# An antibody Fv against a bacterial nucleoid DNA-binding protein

The starting design is an antibody Fv of 225 residues that sits against a helical stretch of a bacterial nucleoid DNA-binding protein, meeting it with CDR-H2, CDR-H3 and CDR-L3. All structures and binding outcomes described here are computed predictions, and none has been measured.

Target sequence: MNKQELLEAVASQTGTSKSAAEESINAVLATVLTEVSAGHAVQLIGFGTFGRGERAARTGRNPQTGEAVDIAAAKTVKFTAGKAFKDAVNAS

Starting design: VH: QITLKESGPTLVKPTQTLTLTCTVSGFSSNGYEDHWIRQPPGKALEWLGVIFVLDITFYNAAFMSRLTITKDNSKNQVVLTMNNMDPVDTATYYCARAEVSEREIEYWGQGTLVTVSS VL: DIQMTQSPSSLSASVGDRVTITCKASQDIEKRLAWYQQKPGKAPKLLIYDASSRYTGVPDRFSGSGYGTDFTFTISSLQPEDIATYFCQQYRSHRGTFGQGTKLEIK

Residues are numbered sequentially along each chain. In CDR-H2, heavy-chain Phe52, Val53, Ile56 and Phe58 together cover target Asn26, Ala27, Leu29, Ala30 and Leu33. In CDR-H3, heavy-chain Val100, Ser101 and Arg103 meet target Leu33, Ser37 and Thr34, respectively. Light-chain His94 rests on target Ala30 and Thr34, and light-chain Arg95 forms a salt bridge with target Glu23. Each round modifies the current lead, initially this design, and is compared with it.

## The loops along the target helix

Round 1 combines heavy-chain V100Y with light-chain H94I and is predicted to impair binding severely. The valine touched target Leu33 and the histidine target Ala30 and Thr34, but the variant cannot be placed reliably, so its contacts are unknown.

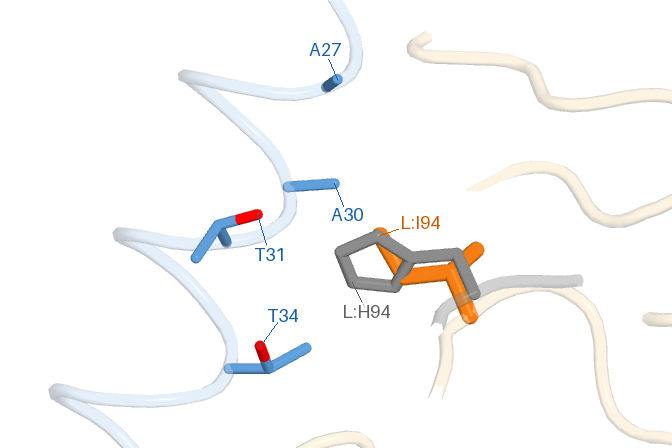
Light-chain H94I is shown near target Ala30 and Thr34, with the old side chain gray, the new one orange and target residues blue. The close-ups each come from a single predicted structure, whose polar contacts are dashed; only those that persist from model to model count as bonds in the text.

With heavy-chain I56Y and F58N in round 2, the modelled interaction gets much weaker. The original hydrophobic pair covered target Asn26, Ala27, Leu29 and Ala30. No dependable pose remains, perhaps because a bulky phenol and a small amide cannot reproduce that fit.

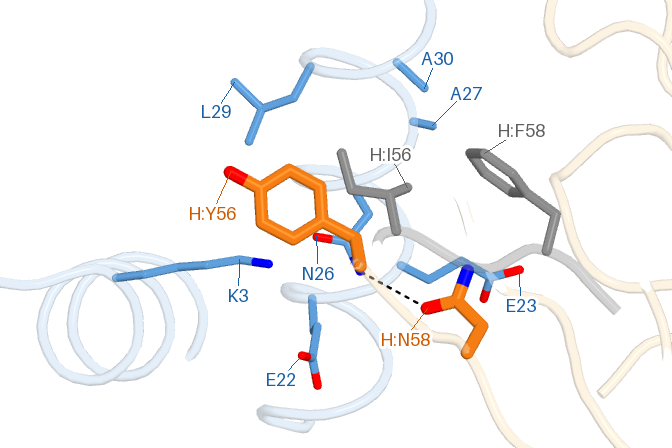
Heavy-chain I56Y and F58N appear with target Asn26, Ala27, Leu29 and Ala30.

In round 3, heavy-chain F52M and light-chain R95S leave predicted binding essentially unchanged and are not retained. Methionine preserves the contact with target Ala30, while serine gives up the salt bridge to target Glu23. Heavy-chain Ile56 also reaches target Ala30, and heavy-chain Val100 leaves target Leu33. The salt bridge seems dispensable in this combination.

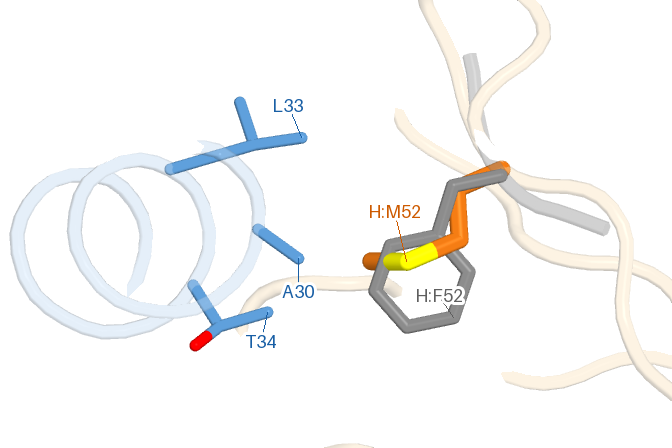
Heavy-chain F52M is drawn beside target Ala30, Leu33 and Thr34.

Round 4, heavy-chain V100W with light-chain H94Q, weakens the modelled interaction. The old contacts with target Leu33, Ala30 and Thr34 give way to an uncertain placement. Tryptophan may be too large for the valine's space, although the glutamine could equally be responsible.

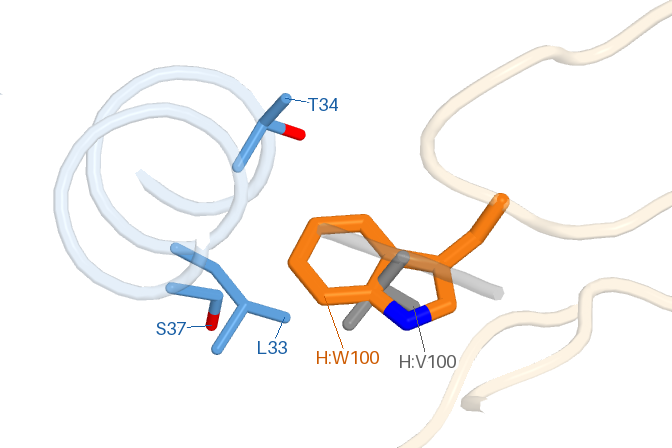
Heavy-chain V100W is shown with target Leu33, Thr34 and Ser37.

Heavy-chain V100Y returns in round 5 with light-chain R95P, and the pair is predicted to impair binding sharply. No clear pose emerges. Tyrosine may crowd target Leu33, while proline cannot pair with target Glu23 and may distort CDR-L3.

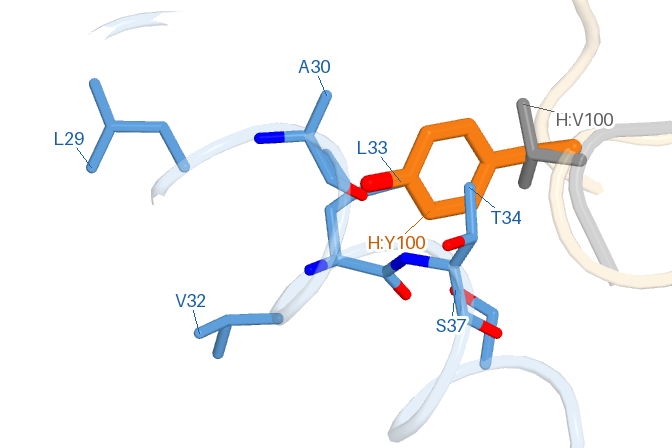
Heavy-chain V100Y, laid onto the earlier design's pose, appears near target Leu33, Thr34 and Ser37.

Round 6 introduces heavy-chain F58G and S101A, and the modelled interaction becomes far weaker, with no settled pose. Glycine removes the ring that covered target Asn26, Ala27 and Ala30. That plausibly costs more than losing a hydroxyl beside target Ser37, but the effects are not separated.

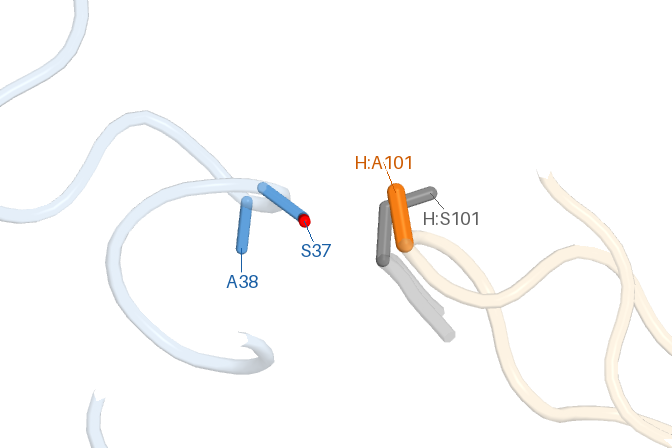
Heavy-chain S101A is drawn with target Ser37 and Ala38.

## Around target Thr34 and Asn26

In round 7, heavy-chain R103S and light-chain H94F are predicted to improve binding. Serine loses the arginine's contact with target Thr34. Phenylalanine keeps target Ala30 and exchanges Thr34 for Thr31, while heavy-chain Ser101 gains target Ala38. A nonpolar ring may suit the methyl groups of alanine and threonine better than histidine does, though neither substitution is tested alone. Both enter the current lead.

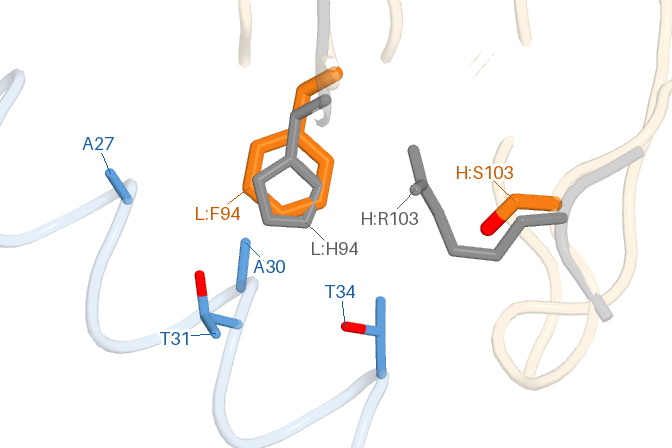
Light-chain H94F and heavy-chain R103S appear with target Ala27, Ala30, Thr31 and Thr34.

Round 8 pairs heavy-chain V100Q with light-chain R95T and greatly weakens the modelled interaction. In the current lead, the valine lies against target Leu33 and Thr34 and the arginine pairs with target Glu23; the variant has no reliable placement. Since round 3 tolerates losing the salt bridge, the polar glutamine is the likelier cause.

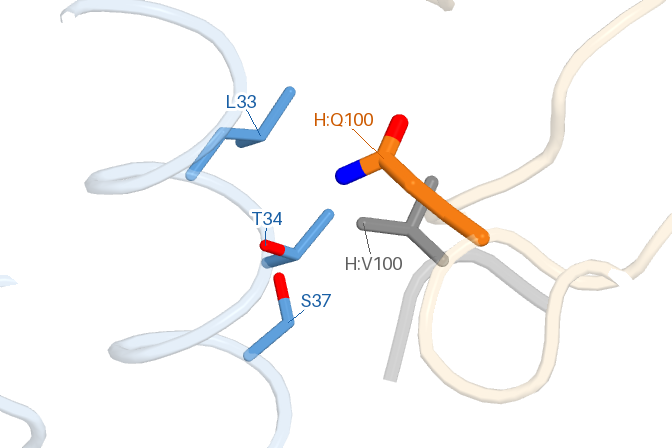
Heavy-chain V100Q is shown beside target Leu33, Thr34 and Ser37.

Heavy-chain I56Y, F58I and S101F, in round 9, are predicted to impair binding heavily. They alter both the packing around target Asn26 and the small residue facing target Ser37 and Ala38. Without a trustworthy pose, the loss cannot be assigned to either region.

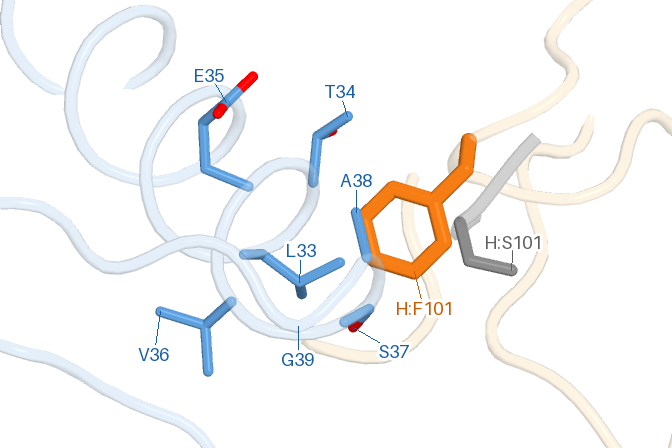
Heavy-chain S101F is drawn with target residues Leu33 through Gly39.

In round 10, heavy-chain I56Y and F58Y make the modelled interaction much weaker. Packing on target Asn26, Ala27, Leu29 and Ala30 can no longer be resolved. Position 58 stays aromatic, so the difficulty may be its added hydroxyl or the extra bulk at position 56.

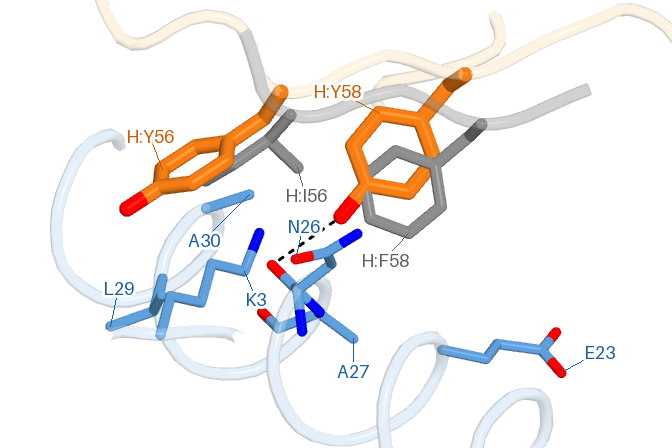
Heavy-chain I56Y and F58Y appear near target Asn26, Ala27, Leu29 and Ala30.

## Target Leu33 and the neighbouring surface

Round 11 brings heavy-chain V53P and L54F, and the modelled interaction gets stronger. In the current lead, both original residues only graze target Leu33. Proline now sits against it, whereas phenylalanine remains marginal. Proline may hold CDR-H2 in a favorable shape, but its contribution is not isolated. Both substitutions are carried forward.

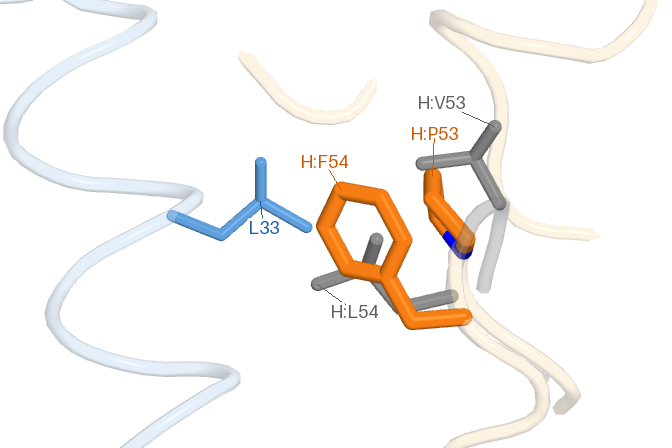
Heavy-chain V53P and L54F are shown with target Leu33.

Heavy-chain P53V, I56D and F58Y in round 12 are predicted to impair binding severely. The proline that met target Leu33 is gone, and no pose is well defined. Aspartate would also put a charge where isoleucine covered target Asn26 and Leu29, probably a costly place to shed water.

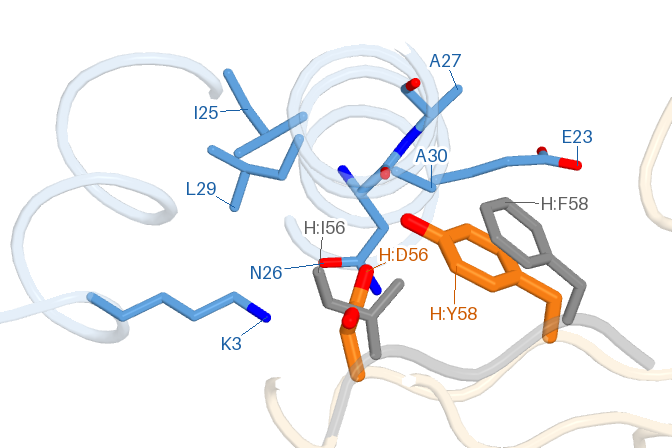
Heavy-chain F58Y and I56D, laid onto the earlier design's pose, appear near target Asn26, Ala27, Leu29 and Ala30.

Round 13 combines heavy-chain F54M and S103R with light-chain G96N and is predicted to improve binding. Methionine settles onto target Leu33, perhaps because it flexes where the ring could not. The restored arginine regains target Thr34, suggesting that its removal was not what helped in round 7. Light-chain position 96 makes no lasting target contact before or after. All three substitutions join the current lead.

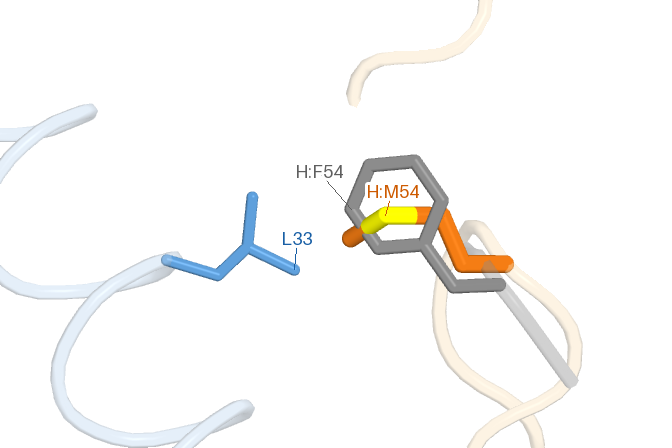
Heavy-chain F54M is drawn beside target Leu33.

## The surface around target Ala30

With heavy-chain S101D and light-chain F94M in round 14, the modelled interaction gets weaker. Aspartate keeps the serine's contacts with target Ser37 and Ala38. Methionine, however, reaches only target Ala30, where the ring by now spans Ala27, Ala30 and Thr31, and heavy-chain Met54 loses target Leu33. Reduced nonpolar coverage is a plausible cause.

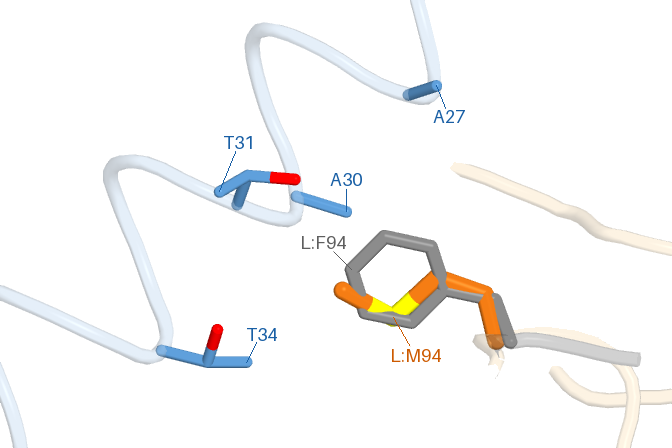
Light-chain F94M is shown with target Ala27, Ala30, Thr31 and Thr34.

Round 15, heavy-chain F52A with P53E, is predicted to impair binding greatly. In the current lead, the phenylalanine rests on target Thr34 and the proline on target Leu33, and neither replacement holds a contact. Heavy-chain Ile56 gains target Ala30 and heavy-chain Thr57 makes a backbone hydrogen bond to target Asn26, apparently too little compensation.

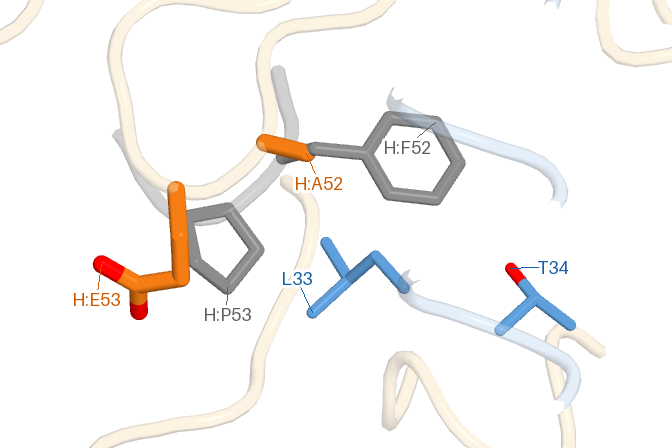
Heavy-chain F52A and P53E appear with target Leu33 and Thr34.

In round 16, heavy-chain S101D and R103E with light-chain F94Y leave the modelled interaction far weaker. The acidic residues retain their predecessors' contacts, and tyrosine keeps target Ala27 and Ala30 while hydrogen bonding to Thr31, including its backbone. Heavy-chain Ile56 and Thr57 make the same gains as in round 15, but heavy-chain Met54 loses target Leu33. These contacts do not explain so large a decline; partly burying negative charges may contribute.

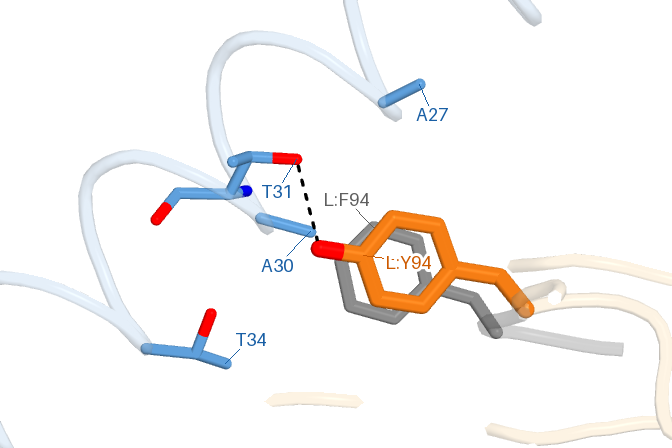
Light-chain F94Y is drawn near target Ala27, Ala30, Thr31 and Thr34.

Heavy-chain M54Y and I56M with light-chain R95H, in round 17, are predicted to impair binding. Tyrosine abandons target Leu33 and merely brushes target Lys3. Methionine adds target Ala30 to the isoleucine's contacts, histidine replaces the salt bridge to target Glu23 with a hydrogen bond, and heavy-chain Ser101 loses target Ala38. The losses seem to outweigh the added packing.

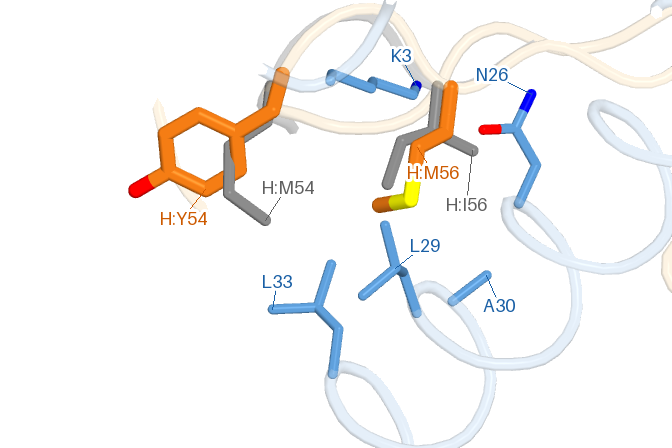
Heavy-chain I56M and M54Y are shown with target Lys3, Asn26, Leu29, Ala30 and Leu33.

## The interface as a whole

The best design overall comes from round 13. It carries heavy-chain V53P and L54M and light-chain H94F and G96N, with heavy-chain Arg103 restored. Its predicted binding is far stronger than that of the starting design, and its interface is modelled with moderate confidence.

Final design: VH: QITLKESGPTLVKPTQTLTLTCTVSGFSSNGYEDHWIRQPPGKALEWLGVIFPMDITFYNAAFMSRLTITKDNSKNQVVLTMNNMDPVDTATYYCARAEVSEREIEYWGQGTLVTVSS VL: DIQMTQSPSSLSASVGDRVTITCKASQDIEKRLAWYQQKPGKAPKLLIYDASSRYTGVPDRFSGSGYGTDFTFTISSLQPEDIATYFCQQYRSFRNTFGQGTKLEIK

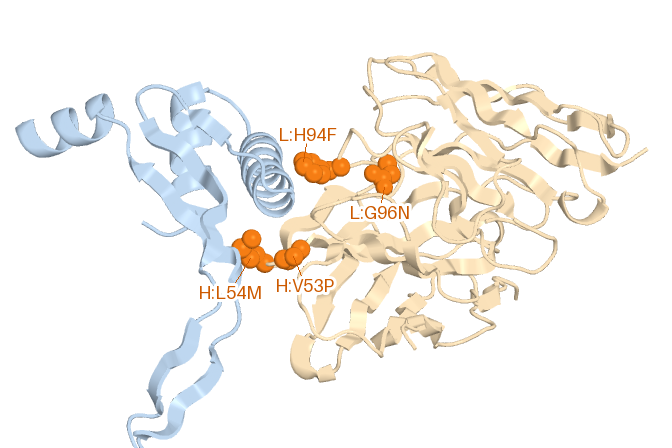
The whole final complex is shown with the target pale blue, the binder pale orange and side chains that differ from the start as orange spheres.

The predictions favor closely fitted, largely nonpolar coverage of the target helix, although every preference is inferred from combined substitutions. Heavy-chain Ile56 and Phe58 supply an aliphatic chain and a plain aromatic ring around target Asn26, and light-chain Phe94 lays another ring across target Ala27, Ala30 and Thr31. Target Leu33 is best served by compact heavy-chain Pro53 and flexible Met54, target Thr34 by heavy-chain Phe52 and Arg103, and target Ser37 and Ala38 by small, neutral heavy-chain Ser101. The salt bridge from light-chain Arg95 is retained but appears less essential.

The predictions disfavor variants with large or polar replacements for heavy-chain Val100, even though it is not among the final contacts, and those that replace heavy-chain Ile56 and Phe58 together. They also argue against acidic side chains on the heavy-chain contact surface, and against expecting new hydrogen bonds to make up for lost packing.